Q: The target is a bacterial type II toxin-antitoxin system RelE/ParE family toxin: MSYKIVTSANFKRKAKPLIKKYPSIKSELAVLGKEIAENPTQGTSLGQNCYKIRLAIRSKSTGKSGGARVITYVVTADEQVVLLTIYDKKNKANPESGELDQLLNDL

The starting binder is a nanobody: QLQLVESGGGLVQAGGSMRLSCAASGSISDYIVGWHRQAPGKQRELVAAIDFGFPIYDDSVKGRFTISRDNTKNTVYLQMNSLKVEDTAVYYCARTDLLYRRYDYWGQGTQVTVSS

The two are predicted to dock like this:
Amino acid sequence: MSYKIVTSANFKRKAKPLIKKYPSIKSELAVLGKEIAENPTQGTSLGQNCYKIRLAIRSKSTGKSGGARVITYVVTADEQVVLLTIYDKKNKANPESGELDQLLNDL
Amino acid sequence: QLQLVESGGGLVQAGGSMRLSCAASGSISDYIVGWHRQAPGKQRELVAAIDFGFPIYDDSVKGRFTISRDNTKNTVYLQMNSLKVEDTAVYYCARTDLLYRRYDYWGQGTQVTVSS
Repeated sequence: MSYKIVTSANFKRKAKPLIKKYPSIKSELAVLGKEIAENPTQGTSLGQNCYKIRLAIRSKSTGKSGGARVITYVVTADEQVVLLTIYDKKNKANPESGELDQLLNDL
Repeated sequence: QLQLVESGGGLVQAGGSMRLSCAASGSISDYIVGWHRQAPGKQRELVAAIDFGFPIYDDSVKGRFTISRDNTKNTVYLQMNSLKVEDTAVYYCARTDLLYRRYDYWGQGTQVTVSS
């Protein structure tokens, strides 16, 4: 049985402007959601059952590289993955110190 | 006050297809929108829900039903394929901020009848 994908309020707030700027993110998120449902612990472990996952941005044009990062929180007991936040990787490589705690506390 | 209006129900033969629509009078983009159904003599049960853009399905409908959302029209759709007699029910659209929490707005329902 595959995991359910749910989103936090923070994820929705951060995702909207990125999707406006890079419309392909919407379809890339849909594909990623299916992958996470089948493999909930994919990506780089950040501890606290959180993972960093790369998301390609296909709508970026020539001369720009990069993608987005999605931070997940796996709740094994409930068989769900919460999408905590999303950001353009050009702005940061990893969440800031204490950011994971804040994102989890805001749930 | 938000209003949810279902449409698209009716009579269909087993093996057929039907598409339900749930039109909202206001924005639903920050909410989970779910389709529930109630067959005669049974409790209302969740069929499918969509959170942001991520679908959630009951096991009985996986592979046959597809939920989708058009935020520009404030509308959620349920495409029902390979329909079975046991899919016969009143289908309700509802809104919540958390999956499996109490839904705060419900539509009036649309009847789906699947004949053999």

Where do they meet?

A: Along a target strand, K4 to T7, and a helix bearing F11, K12, A15, K16 and I19. The binder's CDR2 supplies most contacts. Numbering is sequential along each chain, and swaps are always in the binder. All structures and binding effects here are computed rather than measured.

Q: What does the first trial, F52A/I56V/Y100R, do?

A: Binder F52 rests against target F11, K12, A15 and I19, while binder I56 and Y100 touch target K4. Predicted binding is far weaker than for the start, with no reliable placement. Losing the ring against the helix may matter, but the swaps aren't separated.

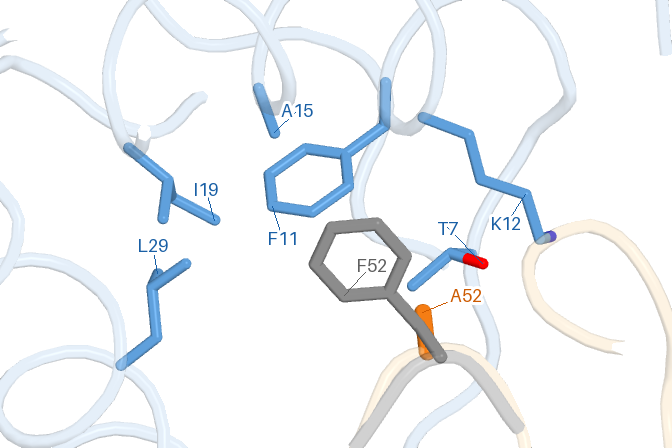
F52A beside target F11, K12, A15 and I19, with the old side chain gray, the new one orange and target residues blue. Only one of the repeated predictions is pictured each time, with dashes for its possible hydrogen bonds; the text counts only contacts that most of the models share.

Q: And D51K/I56L?

A: Binder D51 touches target V6, hydrogen-bonds to T7 and forms a salt bridge with K12; binder I56 meets target K4. The calculation strongly disfavors the pair and settles on no pose. A lysine facing target K12 would plausibly turn attraction into repulsion.

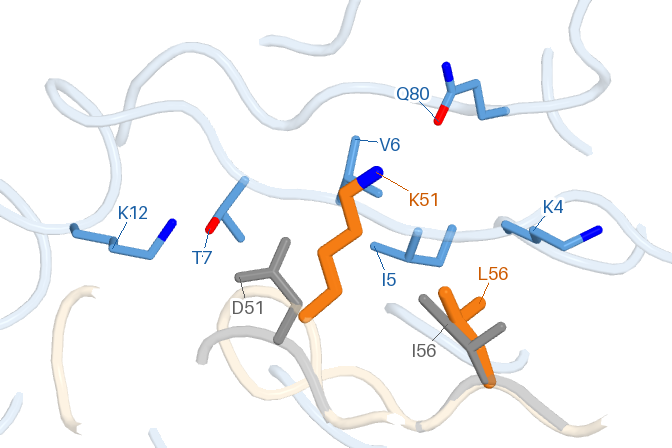
D51K/I56L near target K4, V6, T7 and K12.

Q: What about F52S alone?

A: This removes the ring lying against target F11, K12, A15 and I19. It is predicted to diminish binding sharply, leaving the complex uncertain. Serine is probably too small and polar for this largely hydrophobic patch.

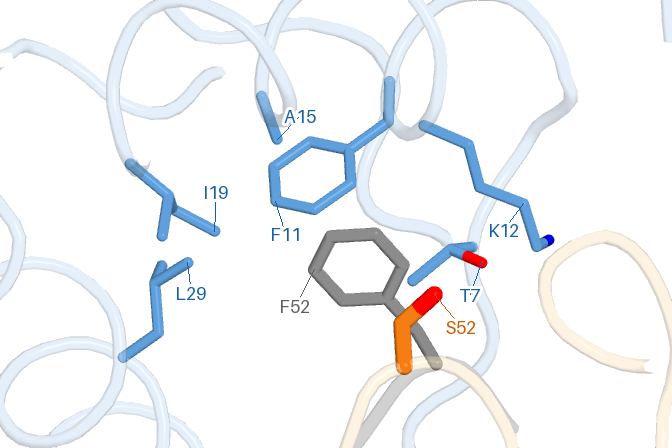
F52S facing target F11, K12, A15 and I19.

Q: How does F54D/I56V fare?

A: Binder F54 nestles among target I5, T7, L29, G33 and L83, and binder I56 touches target K4. Predicted binding is much weaker, without a dependable pose. Burying a charge in that mostly nonpolar pocket is a likely cost, though I56V may contribute.

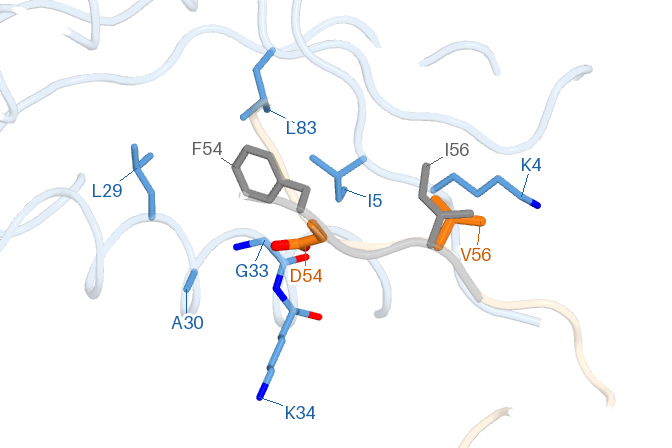
F54D/I56V with target K4, I5, L29, G33 and L83.

Q: And D51Y/F52V/F54M?

A: These CDR2 positions hold the polar links to target T7 and K12, the helix patch and the pocket around target L29. The combination is heavily disfavored. No trustworthy pose emerges, and the loss can't be assigned to one swap.

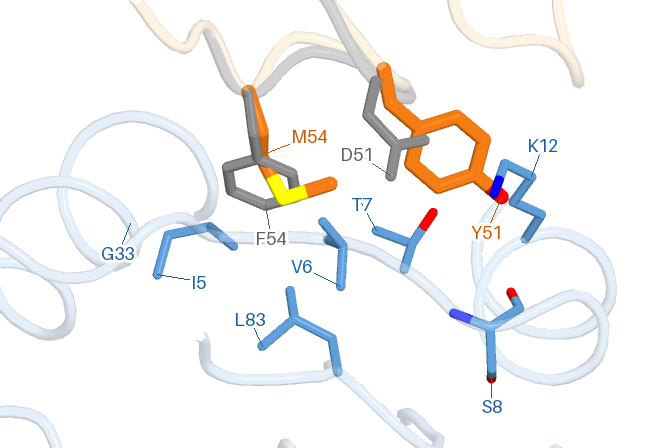
D51Y and F54M near target I5, T7, K12 and L83.

Q: What happens with D30E/Y100W?

A: Binder D30, in CDR1, forms a salt bridge with target K16, and Y100, in CDR3, touches target K4. Predicted binding is about unchanged, so the start remains the running best. Binder E30 keeps the bridge and leans on target K16, while the tryptophan finds no lasting contact. Keeping the charge may be enough at position 30.

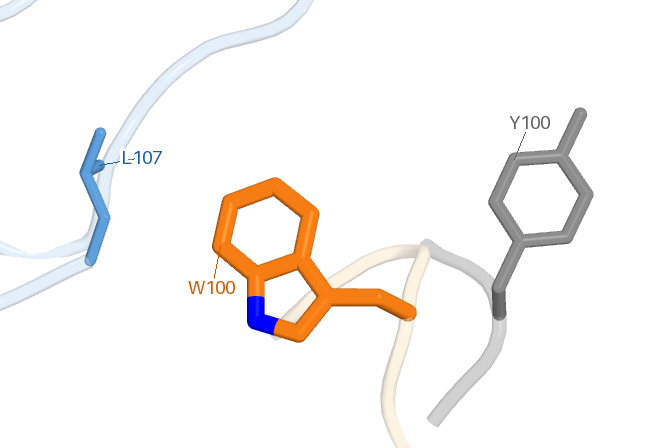
Y100W shown with target L107.

Q: And D30L?

A: This replaces the acid paired with target K16. Predicted binding is far weaker, and the binder can't be placed reliably. Leucine cannot form the salt bridge that glutamate kept, which suggests the negative charge matters.

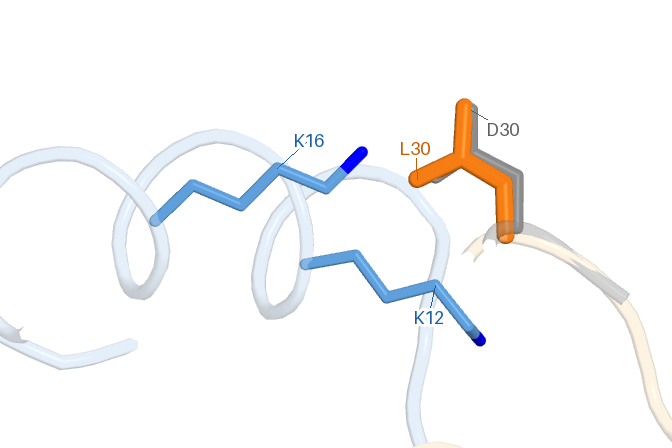
D30L beside target K12 and K16.

Q: What does F52N/F54T do?

A: It exchanges both CDR2 phenylalanines, one on the target helix and one in the pocket around target L29. The calculation strongly disfavors it and gives no clear arrangement. Smaller polar side chains probably cover those surfaces poorly.

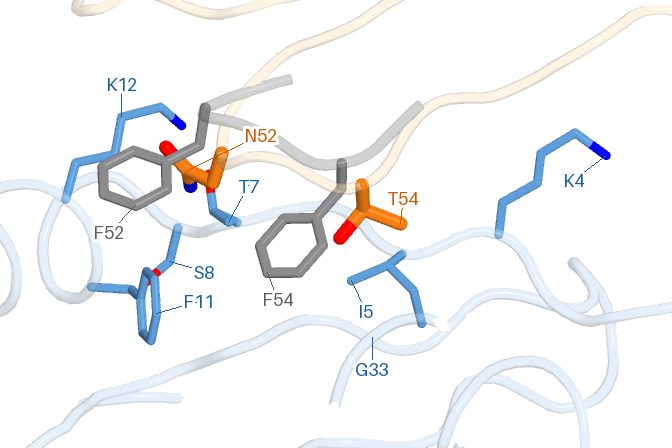
F52N/F54T near target I5, T7, F11 and K12.

Q: How about T96G/R102N?

A: Neither CDR3 residue touches the target steadily. The pair is predicted to boost binding and becomes the running best. The new residues make no steady contact either, although binder K62 gains a hydrogen bond to target S2. A change in loop shape is possible, but the contacts don't clearly explain the gain.

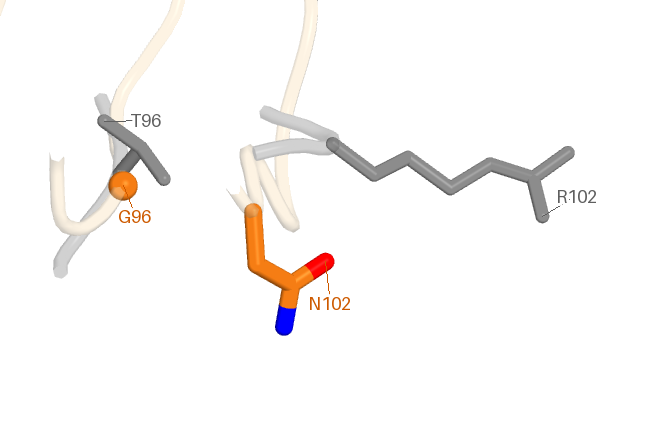
T96G/R102N, with no target residue close enough to draw.

Q: Building on that, what of L98Y/Y100M/R101H?

A: Here binder L98 touches target V6, binder Y100 touches target L107, and binder R101 has no steady partner. Predicted binding is much weaker, with the pose unresolved. Tyrosine might crowd the target strand, but any of these CDR3 swaps could be responsible.

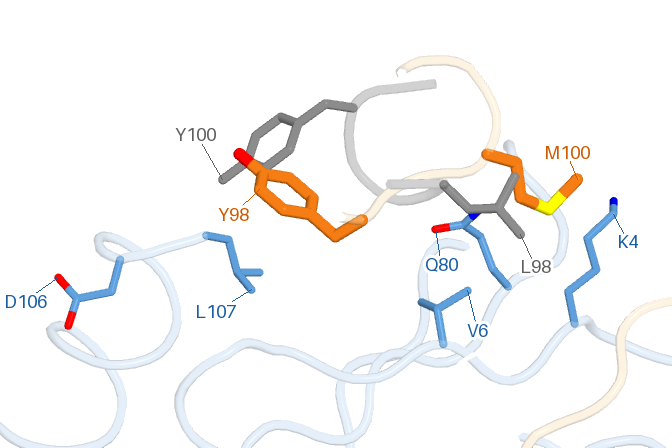
L98Y and Y100M near target V6, Q80 and L107.

Q: And F52S in this background?

A: The ring now reaches target T7 and K16 as well as F11, K12, A15 and I19. Serine is again strongly disfavored, with no credible pose, supporting a need for hydrophobic bulk here.

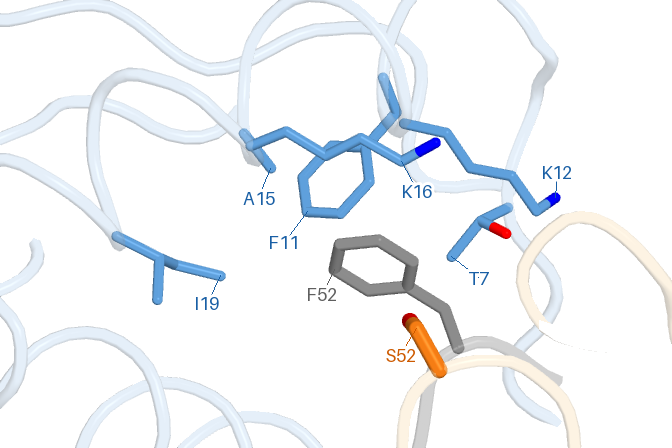
F52S among target T7, F11, K12, A15, K16 and I19.

Q: What about F52M/I56H?

A: Binder F52 covers that same patch, and binder I56 touches target K4. Predicted binding is stronger, and both swaps join the running best. Methionine reaches only target T7, F11 and K12, while histidine stays against K4. Binder D30 and D51 gain packing against target K12 and T7 respectively; binder K62 and L99 lose their links to target S2 and V82. Methionine may be an adequate hydrophobic substitute, but neither swap can be credited alone.

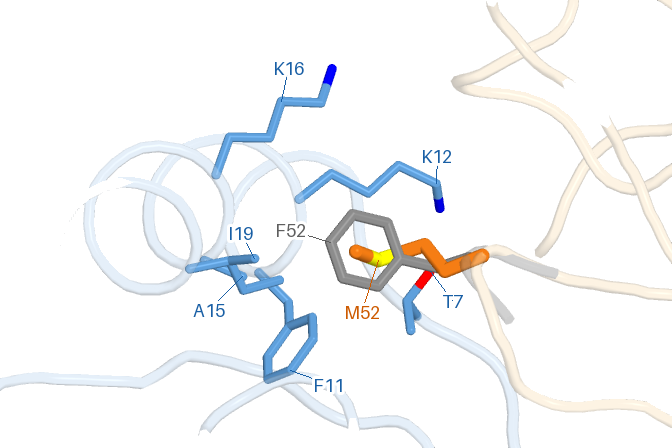
F52M beside target T7, F11 and K12.

Q: How does F54Y/H56I/D97R compare?

A: Binder F54 occupies the pocket around target L29, binder H56 touches target K4, and D97, in CDR3, has no steady contact. The calculation favors the set, making it the running best.

The pose shifts. Tyrosine only grazes target K26, the restored isoleucine meets K4, and arginine touches target L107 and hydrogen-bonds to the backbone of D106. Binder D30, L99 and Y100 gain contacts with target A9, K4 and D78 respectively, while the packing gained in the previous trial disappears. New CDR3 contacts may outweigh the vacated pocket.

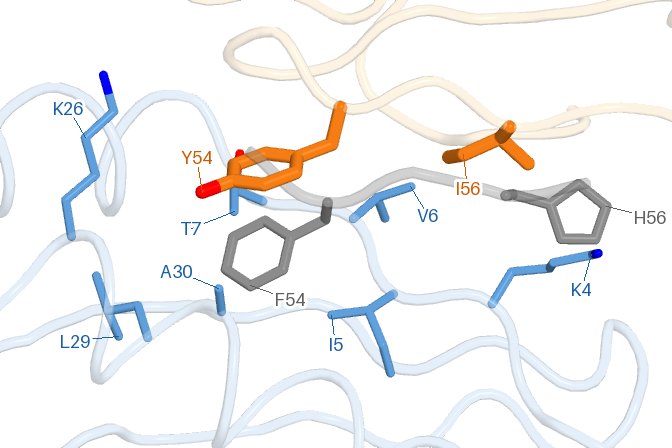
F54Y and H56I near target K4, I5, K26 and L29.

Q: And D51T/Y57Q?

A: Binder D51 still engages target V6, T7 and K12, while Y57, also in CDR2, just brushes target K4. The pair is predicted to diminish binding greatly, and no pose is convincing. Losing the aspartate's polar network seems the likelier cause, though it isn't isolated.

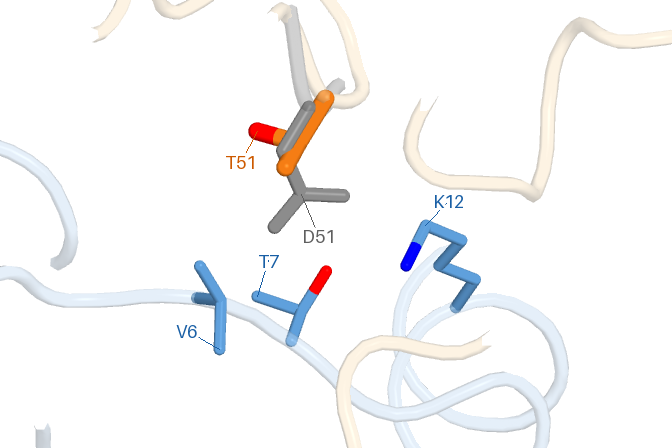
D51T beside target V6, T7 and K12.

Q: What does M52N do?

A: The methionine lies against target T7, F11 and K12. Predicted binding is weaker. Asparagine retains only the K12 contact, probably because it is too short and polar to sit well against target F11.

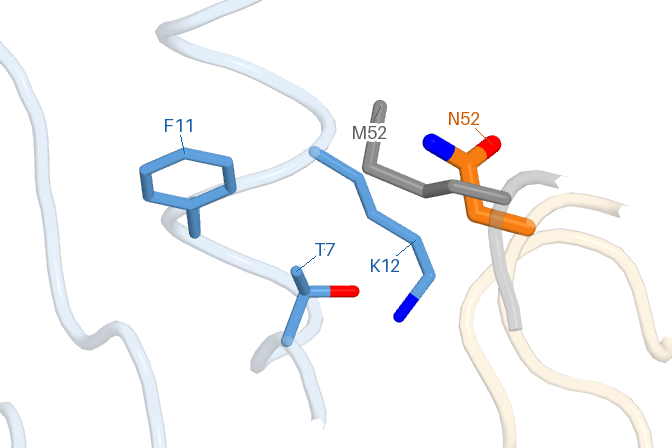
M52N facing target T7, F11 and K12.

Q: And Y100E?

A: Binder Y100 now rests against target D78. The swap is strongly disfavored. Glutamate holds no steady contact, and binder D30, R97 and L99 lose links to target A9, L107 and Q80 respectively, although CDR2 gains some packing on the target strand. Repulsion from target D78 is a plausible cause.

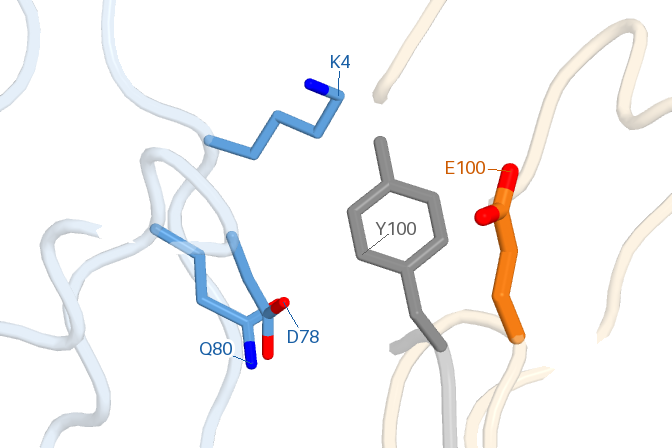
Y100E near target K4, D78 and Q80.

Q: What about M52F?

A: The running best still has methionine against target T7, F11 and K12. Phenylalanine is predicted to boost binding and is kept. It gives up target T7 but spans F11, K12, A15, K16 and I19, so broader coverage of the helix likely helps. This also cautions against crediting methionine for the earlier F52M/I56H gain.

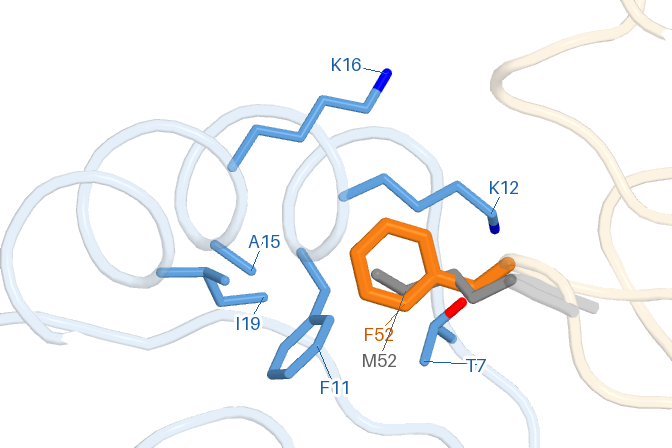
M52F against target F11, K12, A15, K16 and I19.

Q: Which design is best overall?

A: That last variant, which differs from the start by F54Y/T96G/D97R/R102N and has far stronger predicted binding: QLQLVESGGGLVQAGGSMRLSCAASGSISDYIVGWHRQAPGKQRELVAAIDFGYPIYDDSVKGRFTISRDNTKNTVYLQMNSLKVEDTAVYYCARGRLLYRNYDYWGQGTQVTVSS

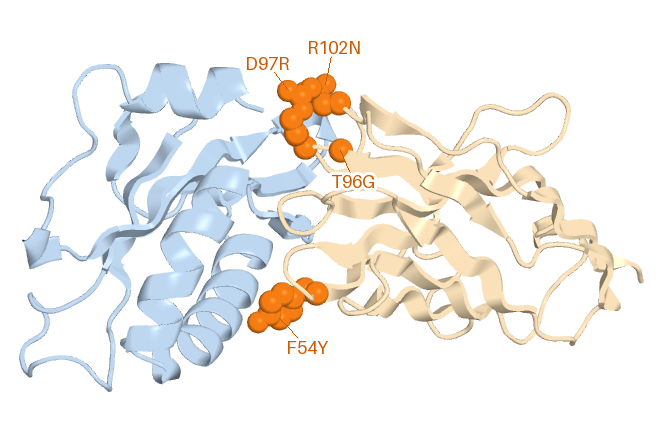
The final complex, with the target pale blue, the binder pale orange and side chains differing from the start as orange spheres.

Q: What does this target want from a binder?

A: The predictions favor a large hydrophobic side chain at binder position 52, preferably phenylalanine, against the target helix. Around it they favor acids: one at 30 for target K16, and aspartate at 51 for target T7 and K12, though 51 changes only alongside other swaps. The favored designs keep an aromatic residue at 54, which needn't fill the pocket, and isoleucine or histidine at 56 against target K4.

In the best design, CDR3 adds a second contact area. Binder R97, L98 and N102 engage target L107; binder L99 meets target K4, V6 and Q80; and binder Y100 and R101 meet target D78, the arginine through a salt bridge.

The predictions argue against small or polar residues at 52, losing the acid at 30 or 51, and placing a negative charge at 100.